Engineer: Which surface does the nanobody cover on this target, purine nucleoside phosphorylase from Candidatus Kryptonia?

The target sequence is MSSDFIYLIKPEIFEPYDELLAVLTTKKSVRQIDEGFNLGFTRNSEPEKVNKNREILLKQLGISKEQLAIPKQIHSSNVCVVDKPGVYENCDALVTDRRDVYLVVSVADCAPVYVYDSKKKAISLIHCGWRGAREKIVEKTIHLMIRDFGSDVYDLIVYVGPCASVCCYEVDKEFENFFDVKFLRFKGNGKFNFDLKGEIFSQLVRVGVNFKNISVSKHCTICSSDLFHSYRRDGESSGRMWALFGIKS

The starting nanobody is QVQLVETGGGLVQAGGSLRLSCAASGSTLSDYYMGWFRQAPGKEREFVATISWINGSAYYADSVKGRFTISRDNGKNMVYLQMHSLKPEDTAIYYCAAAEFITDSTYQPKTYWGQGTQVTVSS

The predicted pose of the binder on its target:
Amino acid sequence: MSSDFIYLIKPEIFEPYDELLAVLTTKKSVRQIDEGFNLGFTRNSEPEKVNKNREILLKQLGISKEQLAIPKQIHSSNVCVVDKPGVYENCDALVTDRRDVYLVVSVADCAPVYVYDSKKKAISLIHCGWRGAREKIVEKTIHLMIRDFGSDVYDLIVYVGPCASVCCYEVDKEFENFFDVKFLRFKGNGKFNFDLKGEIFSQLVRVGVNFKNISVSKHCTICSSDLFHSYRRDGESSGRMWALFGIKS
Amino acid sequence: QVQLVETGGGLVQAGGSLRLSCAASGSTLSDYYMGWFRQAPGKEREFVATISWINGSAYYADSVKGRFTISRDNGKNMVYLQMHSLKPEDTAIYYCAAAEFITDSTYQPKTYWGQGTQVTVSS
């Protein structure tokens, strides 16, 4: 079967920085609009097809699999410092200042959060769902960048990517115990809609990131079934998207 | 929106060479994924080559690898396809393609196509 172009999100806030690769994959390609482009090894996926899709993506981006840093995500607040490509156990956020090391996170509704320090030339890529948000993974990652990379929060530029959004992200009443009520939209019948983007934005502002340096995607992964995989919508049959972030030489 | 015009097609004998050009206007090529597709009579349009907007790395379909070279000139707003060792099975209409990146306002991303240029390889 012939190769294809995959439609990608390229965050506009990073456009001035030619050295950055910053993308989120979608399930949509130029030639194919069915099944969707899947990058995750899930119960219902064929491993050979996933590997082929990963090869197609990396060739489209002009990078190799040997340049990737890939976390084994566990929905934690664990942050790993990356000094070389490879697999990073039990991490949901990666931080590096190494060029030509491309950070990956796998998502289907969880927010991919991209943090760039334009002065120290350091990056982080964060997998942030409600559990990671509750455990303040975004704040923890930024504090690590300050402590270990010498980052100044005023230099940080942040993109919060497409994720499950308040329009669709239905949760149970127990979320009142987890998050400030301002991030919960009442629906009735013991249900709320959760504003994951709002919670993440609040954490960024709380640690001192200049709000003018924060861009938050308007896309909802649940709503836009043509563009995004969503575990909330599709359950075990959902595929995965990749967020990728790196500084080229 | 971007507008694409392909040139450089023609009739060539097997083993010959051609260079296709794609001129873009109305937008900067750096705002798009750029590549080449082709469509032979009675067949679906197929991928030929793409060039990375980040580092200029090229990716090719297996059927053309080693024989075709994609390149770009951002200053001239041009993409090229250099074709060598042409075979009769390379006969097709060749299309330049520019695929949008998805931004916050993009819910129906589009690919813009040129009108195509005919390449005919005789045996």
């Amino acid at each position: 079967m012939s190769s294809d172009f995959i439609y990608l999100i390229k965050p506009e806030i990073f456009e001035p920085y030619d050295e950055l690769l910053a993308v989120l994959t979608t399930k949509k390609s130029v030639r194919q609009i069915d099944e969707g482009f899947n990058l995750g090894f899930t119960r219902n996926s064929e491993p050979e097809k996933v590997n082929k899709n990963r090869e197609i993506l990396l060739k489209q981006l002009g990078i190799s699999k040997e340049q990737l840093a890939i976390p084994k995500q566990i929905h934690s607040s664990n942050v790993c410092v990356v000094d070389k490509p490879g697999v990073y156990e039990n991490c949901d956020a990666l931080v590096t200042d190494r060029r030509d090391v491309y950070l990956v996170v796998s998502v289907a509704d969880c927010a991919p959060v991209y943090v760039y320090d334009s002065k120290k030339k350091a990056i982080s890529l964060i997998h942030c769902g409600w559990r990671g948000a509750r455990e303040k993974i975004v704040e923890k990652t930024i504090h690590l960048m300050i402590r270990d990379f010498g980052s100044d929060v005023y230099d940080l530029i942040v993109y919060v990517g497409p994720c499950a959004s308040v329009c669709c992200y239905e949760v149970d009443k127990e979320f009142e115990n987890f998050f400030d009520v301002k991030f919960l939209r009442f629906k009735g019948n013991g249900k709320f809609n959760f504003d994951l983007k709002g919670e993440i934005f609040s954490q960024l502002v709380r640690v001192g990131v200049n709000f003018k340096n924060i861009s938050v995607s308007k896309h909802c992964t649940i709503c836009s079934s043509d563009l995004f995989h969503s575990y909330r919508r599709d359950g075990e049959s959902s595929g995965r998207m990749w967020a990728l972030f790196g500084i080229k030489s | 929106q971007v507008q694409l015009v392909e040139t450089g097609g023609g009739l060539v004998q097997a083993g010959g060479s051609l260079r296709l050009s794609c001129a873009a206007s109305g937008s900067t090529l750096s705002d798009y994924y750029m590549g080449w597709f082709r469509q032979a009579p009675g067949k679906e349009r197929e991928f030929v080559a793409t060039i990375s907007w980040i580092n200029g790395s090229a990716y090719y379909a297996d059927s053309v690898k080693g024989r075709f070279t994609i390149s770009r000139d951002n200053g001239k707003n041009m993409v090229y396809l250099q074709m060598h060792s042409l075979k009769p099975e390379d006969t097709a209409i060749y299309y330049c393609a520019a695929a949008e990146f998805i931004t916050d306002s993009t819910y129906q991303p589009k690919t813009y196509w040129g009108q195509g240029t005919q390449v005919t390889v005789s045996s």

Analyst: It covers the N-terminal loop around target F5 to K10, neighboring strands bearing L21 and V23, and loops around G62 and H219. Numbering is sequential along each chain, not an antibody scheme. Every structure and outcome here is computed, and none is measured.

Engineer: The first mutant carries Y33A, I102L and K110R. In CDR1, Y33 rests on target F5, L8 and Q60. In CDR3, I102 touches target Y7, L8, I9, T26 and H219, while K110 grazes Y7.

Analyst: Computed binding goes up, so this becomes the template, the design that later mutants build on. L102 keeps a backbone hydrogen bond with target L8, adds one with K10 and reaches L227. A33 and R110 make little contact. Leucine may seat the loop better, though its contribution isn't isolated.

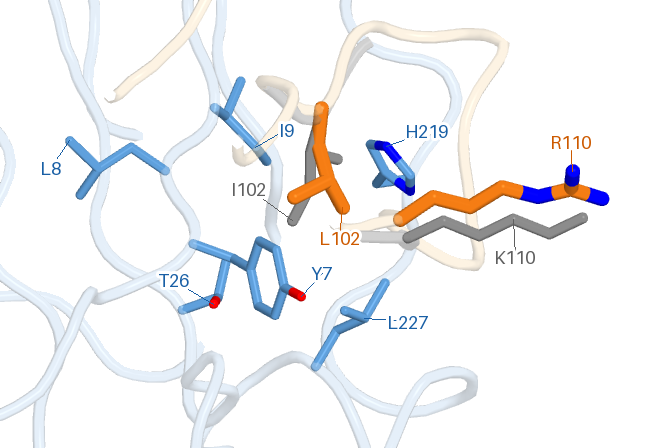
I102L and K110R are shown near target Y7, L8, I9 and L227, with old side chains gray, new ones orange and target residues blue. These views use one predicted model apiece and draw its polar contacts as dashes; a bond that most other predictions lack is treated as absent in the text.

Engineer: What about W53A with L102I? In CDR2, W53 lies against target L8, V23 and L61, and L102 against Y7, L8, I9 and L227.

Analyst: The predicted effect is negative, and the template stays. A53 has no lasting contact, while I102 trades target L227 for H219. Stripping a large ring from a hydrophobic patch is the likely cost.

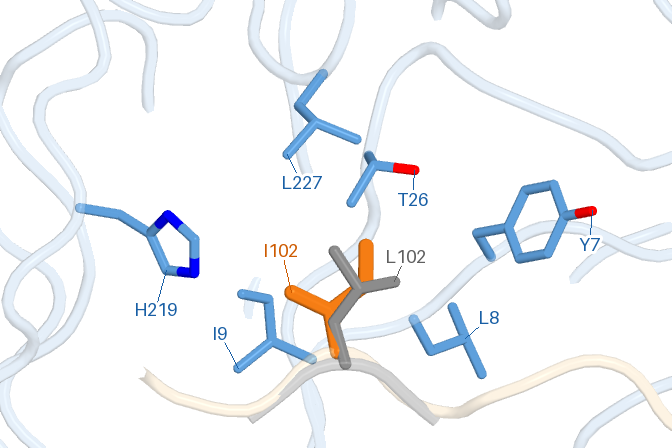
L102I is shown with target L8, I9, H219 and L227.

Engineer: Next come I54F and Y107F. I54 touches target L21 and K248, and Y107 touches H219.

Analyst: The pair is predicted to be helpful and carries forward. F54 spreads across target L20, L21, I63, Y102 and K248, with its backbone hydrogen bonding to K248. F107 adds target K218. The ring at 54 plausibly fills space that isoleucine leaves empty.

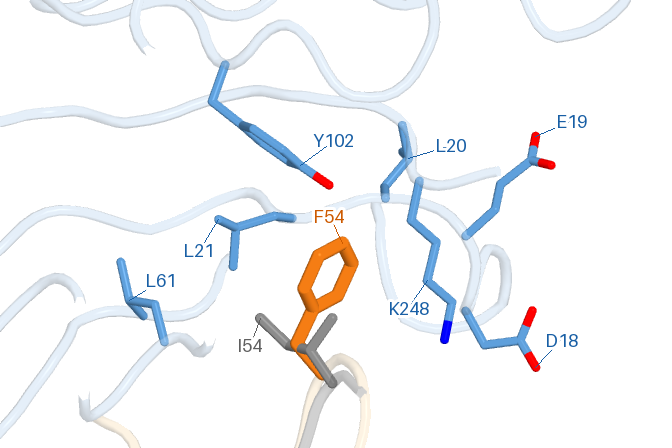
I54F is shown with target L20, L21, Y102 and K248.

Engineer: Suppose we combine F54I, L102I and R110K. F54 holds that broad patch, L102 meets target I9 and L227, and R110 brushes Y7.

Analyst: Computed binding goes down, so all three are dropped. I54 retains only target L21 and K248, whereas I102 gains contacts and K110 changes little. That points toward the missing ring.

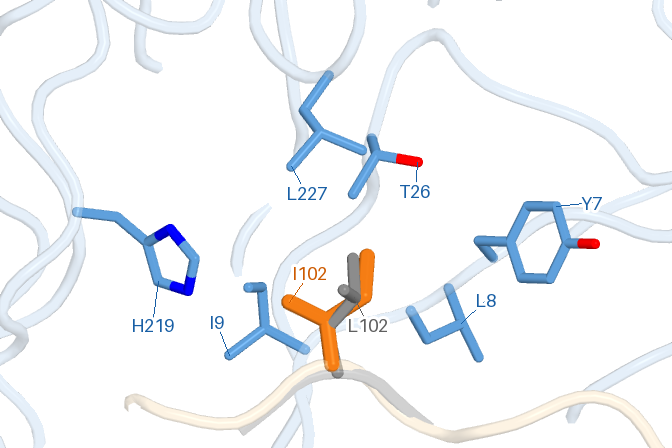
L102I is shown with target Y7, I9, H219 and L227.

Engineer: How about T50V, S52I and T103H? T50 sits on target F5, S52 hydrogen bonds to the L61 backbone, and T103 touches E12 and bonds to H219 through its backbone.

Analyst: They are predicted to be very harmful and are discarded. The mutant has no reliable pose, so contacts can't explain the result. Chemically, isoleucine cannot replace serine's hydrogen bond.

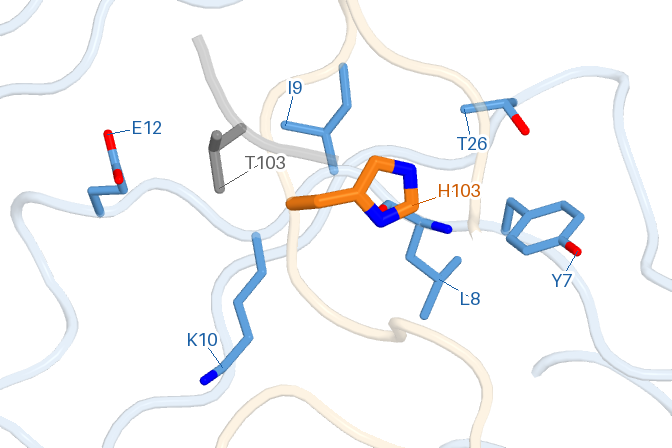
T103H is shown near target K10 and E12, with the mutant laid onto the template's pose.

Engineer: And S52G, F54P and L102M? S52 bonds to target L61, F54 covers the L21 patch, and L102 touches I9 and L227.

Analyst: The predicted effect is strongly negative, and the template stands. G52 loses its hold and P54 keeps only target L21, although M102 packs widely. Framework F37 and F47 also leave target F5. Losing both hydroxyl and ring probably loosens CDR2.

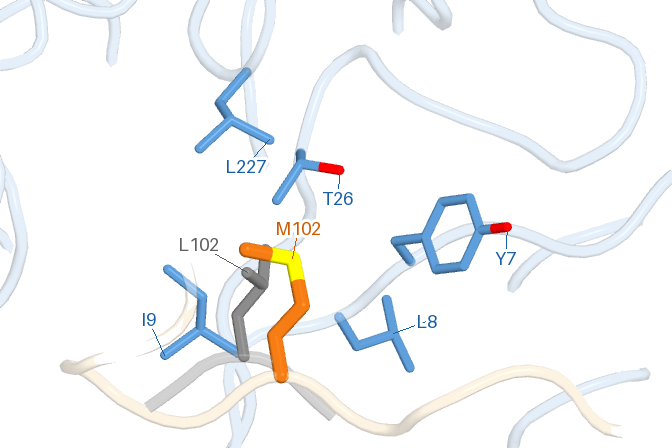
L102M is shown with target Y7, L8, I9, T26 and L227.

Engineer: Take G35N, F101Y and L102M. G35 skims target F5, F101 touches L8 and K10, and L102 touches I9 and L227.

Analyst: This set is predicted to be harmful and isn't kept. Y101 loses target L8, while M102 adds L8 and T26. N35 meets target F5 as binder F37 and F47 lose it. The contacts don't single out a cause.

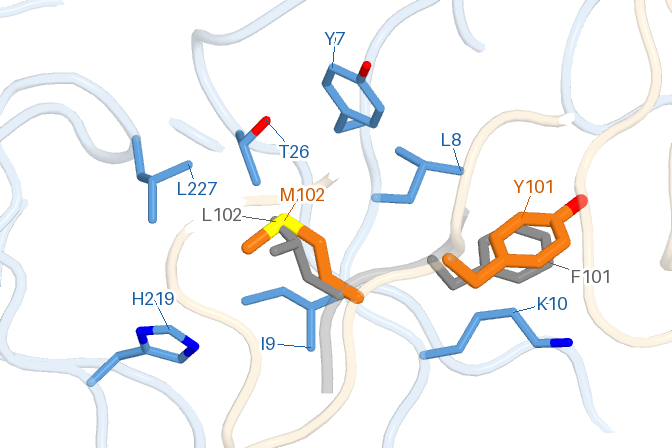
L102M and F101Y are shown with target L8, I9, K10 and T26.

Engineer: What do N55T, A99V and E100R do? N55 hydrogen bonds to the target G62 backbone, A99 touches F5, and E100 grazes Y7.

Analyst: Computed binding goes up, making this the new template. T55 preserves the bond, V99 reaches target F5, Y7 and V30, and R100 stays peripheral. Binder S105 also gains a hydrogen bond to target E12. Valine's fuller hydrophobic packing may contribute, but the three aren't separated.

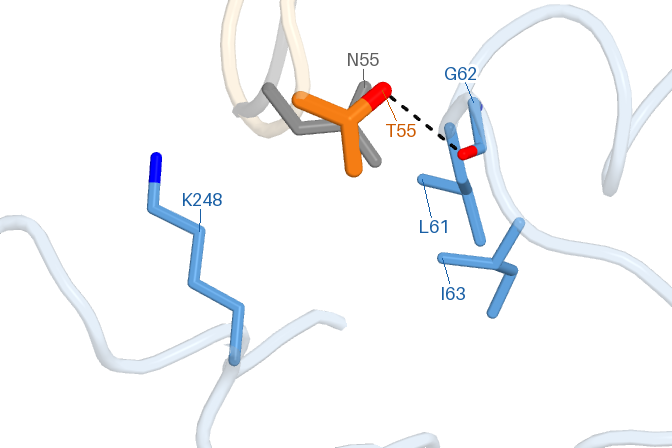
N55T is shown with target L61, G62 and I63.

Engineer: Now consider G35L, S105Q and F107L. G35 skims target F5, S105 bonds to E12, and F107 now lies against I9, H219, L227 and F228.

Analyst: They are predicted to be harmless but no better, so the template stays. L107 keeps the ring's partners, suggesting leucine is large enough. Q105 loses the hydrogen bond, and L35 meets target F5 while binder F37, F47 and T50 lose it.

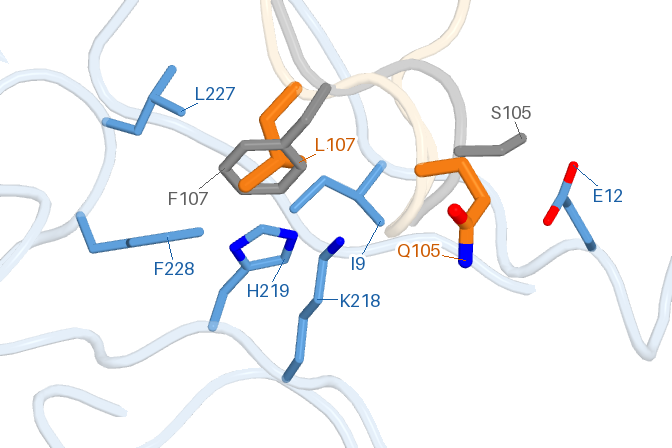
F107L and S105Q are shown with target I9, E12, H219, L227 and F228.

Engineer: What of L102V, S105L and F107V? L102 touches target L8, I9 and L227, S105 bonds to E12, and F107 occupies the site beside F228.

Analyst: Here the predicted effect is negative, and none is retained. V102 loses target L227, V107 only grazes H219 and L227, and L105 cannot bond to E12. Valine seems too short to reach across this site.

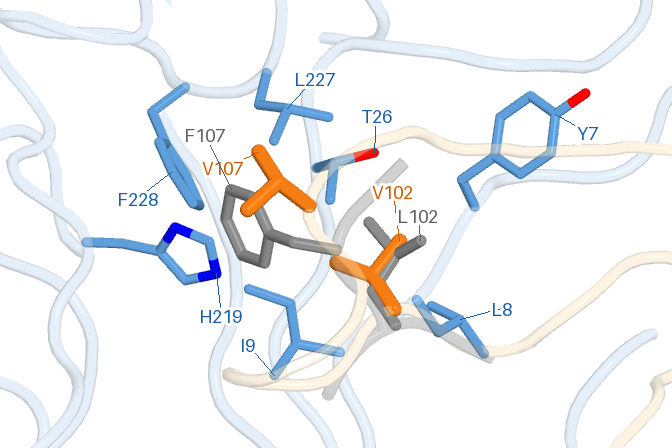
L102V and F107V are shown with target I9, H219, L227 and F228.

Engineer: Another mutant has F54I, L102I and F107Y. F54 covers the patch around target L21, while L102 and F107 share I9 and L227.

Analyst: Computed binding goes down, leaving the template in place. I54 shrinks back to target L21 and K248, I102 packs only against I9, and Y107 only against H219. Tyrosine's hydroxyl may suit the greasy site poorly, though packing thins at all three positions.

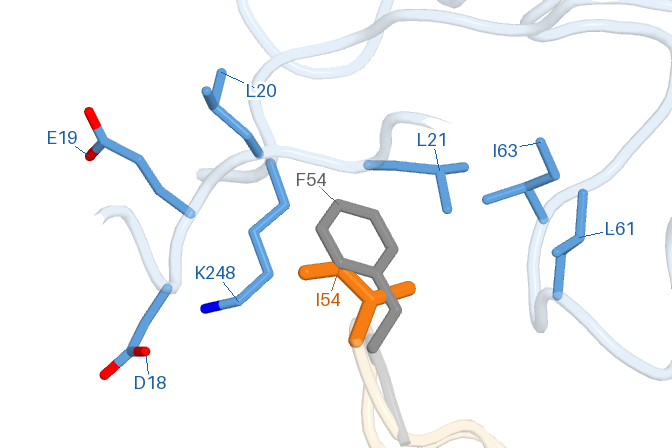
F54I is shown with target L20, L21, I63 and K248.

Engineer: How do Y59V, F107V and T111P fare? Y59 touches target S3 and K59, F107 touches I9, H219, L227 and F228, and T111 hydrogen bonds to Y7.

Analyst: They are predicted to be harmful and are set aside. V59 loses target S3, V107 keeps just H219, and P111 gives up the hydrogen bond. Each removes an interaction, so the cost may be shared.

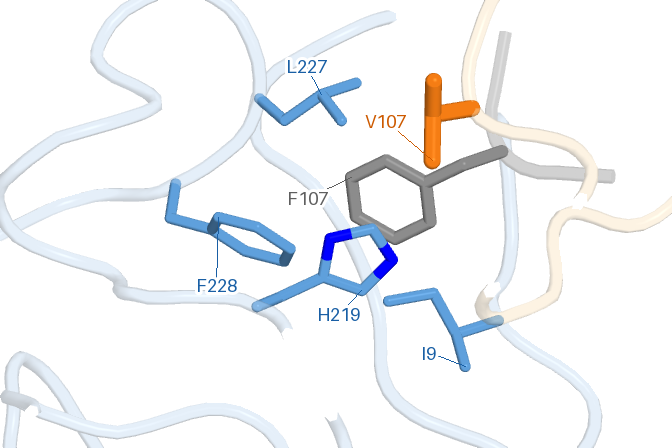
F107V is shown with target I9, H219, L227 and F228.

Engineer: Then there are A33L, S52D and T103N. A33 touches target F5, S52 bonds to L61, and T103 bonds to E12.

Analyst: Computed binding goes down sharply, so the template holds. L33 still touches target F5, but D52 and N103 lose their hydrogen bonds, and binder W53 leaves target L8, K10 and V23. Aspartate may fit badly beside a backbone carbonyl, unsettling CDR2.

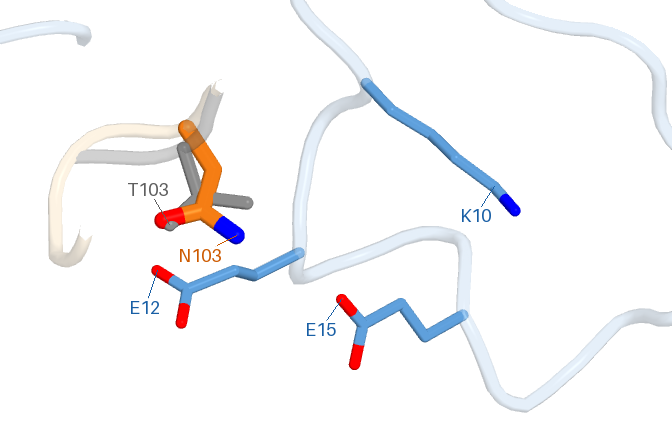
T103N is shown with target K10, E12 and E15.

Engineer: What if A33L comes with F54Y and S57H? A33 touches target F5, F54 covers the L21 patch, and S57 grazes G62.

Analyst: The predicted effect is neutral, and the template is unchanged. L33 adds target Q60. Y54 keeps the packing and adds hydrogen bonds to target Y102 and the E19 backbone, while H57 bonds to the G62 backbone. These new bonds may only repay the cost of displacing water.

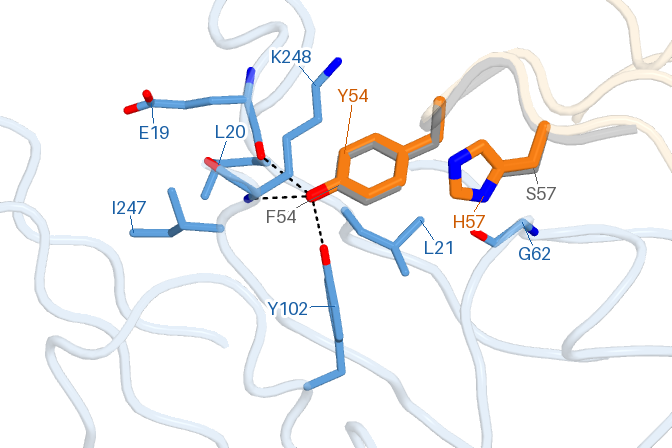
F54Y and S57H are shown with target E19, L21, G62 and Y102.

Engineer: Consider F54W, F101E and L102W. F54's partners include target L21 and I63, F101 touches K10, and L102 touches L8, I9 and L227.

Analyst: The predicted effect is strongly negative, and none carries forward. W102 keeps its backbone bonds but loses its packing, and E101 touches target L8 and K10. W54 bonds to target Y102 but loses I63, while binder W53 leaves target L8, V23 and L61. The bulkier rings may distort both loops.

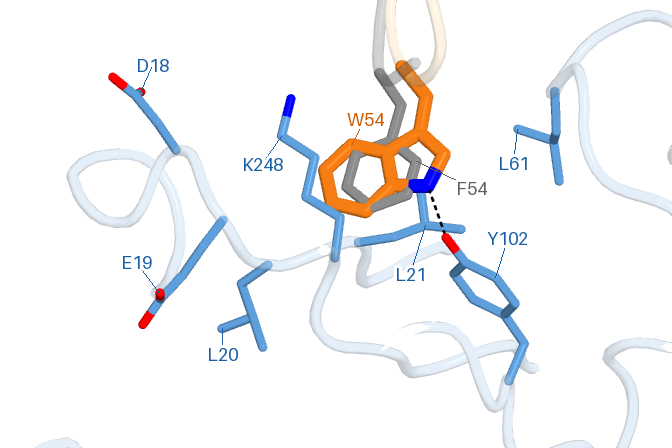
F54W is shown with target L20, L21, Y102 and K248.

Engineer: What happens with T50V, S52W and S57H? T50 rests on target F5, S52 bonds to L61, and S57 brushes G62.

Analyst: This mutant is predicted to be very harmful and is dropped. V50 still touches target F5, and H57 meets K248. W52 loses the hydrogen bond and settles against target L8, L21 and L61, apparently pushing binder W53 off target L8 and V23.

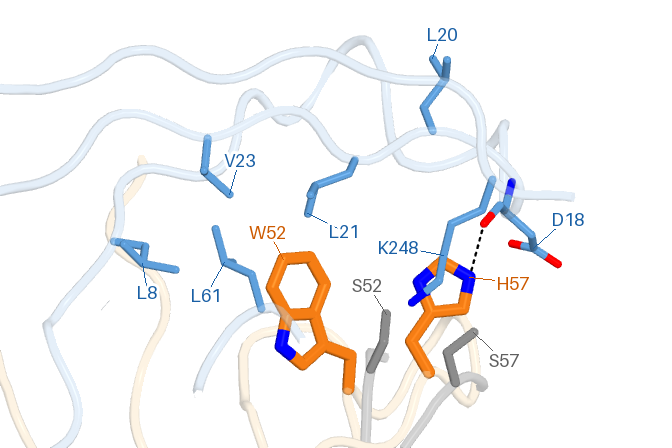
S52W and S57H are shown with target L8, L21, L61 and K248, with the old binder laid onto the new pose.

Engineer: And T55V with T111W? T55 hydrogen bonds to the target G62 backbone, and T111 to Y7.

Analyst: Computed binding goes down steeply, and the template remains. V55 matches threonine's shape but lacks its hydroxyl, so that bond disappears. W111 still bonds to target Y7 and adds F5 and V30, but binder V99 loses target V30, and W53 loses L8 and L61. The missing bond, crowding or both could be responsible.

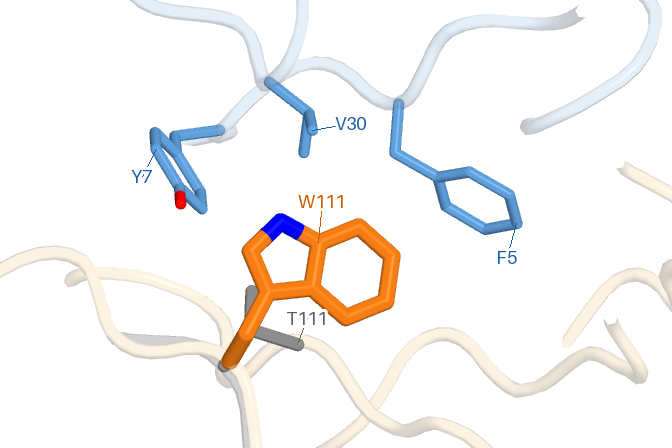
T111W is shown with target F5, Y7 and V30.

Engineer: Which design comes out best overall?

Analyst: The template carrying Y33A, I54F, N55T, A99V, E100R, I102L, Y107F and K110R. Its predicted binding is far better than the start's, and its modelled interface is confident.

Its sequence is QVQLVETGGGLVQAGGSLRLSCAASGSTLSDYAMGWFRQAPGKEREFVATISWFTGSAYYADSVKGRFTISRDNGKNMVYLQMHSLKPEDTAIYYCAAVRFLTDSTFQPRTYWGQGTQVTVSS

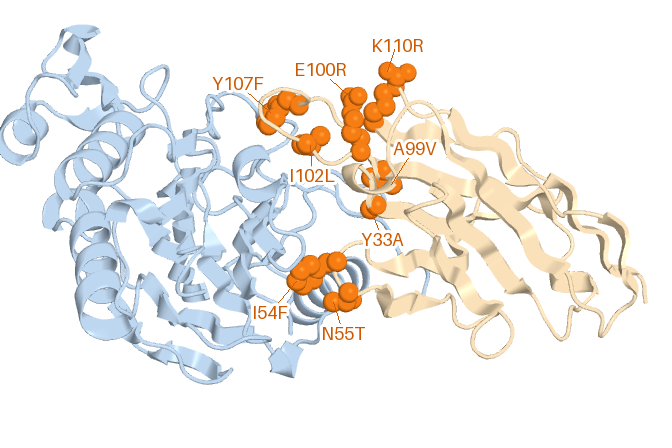
The final complex has the target in pale blue, the binder in pale orange and side chains that differ from the start as orange spheres.

Engineer: So what does this target want from a binder?

Analyst: The predictions favor hydrophobic packing braced by hydrogen bonds to the target backbone, though mutations come in groups and individual roles are inferred. In CDR2, they favor serine at 52 for target L61, tryptophan at 53 over L8 and V23, phenylalanine or tyrosine at 54 over L21, and a small hydrogen bonding residue such as threonine at 55 for G62.

In CDR3, they favor valine at 99 against target F5 and Y7, leucine at 102 pairing with the L8 and K10 backbone, and phenylalanine or leucine at 107 against I9, L227 and F228. Threonines at 103 and 111 supply bonds to target E12 and Y7.

They argue against replacing binder S52, shrinking 53 or 54, removing the hydrogen bond at 55, putting valine at 107, or crowding 102 and 111 with tryptophan.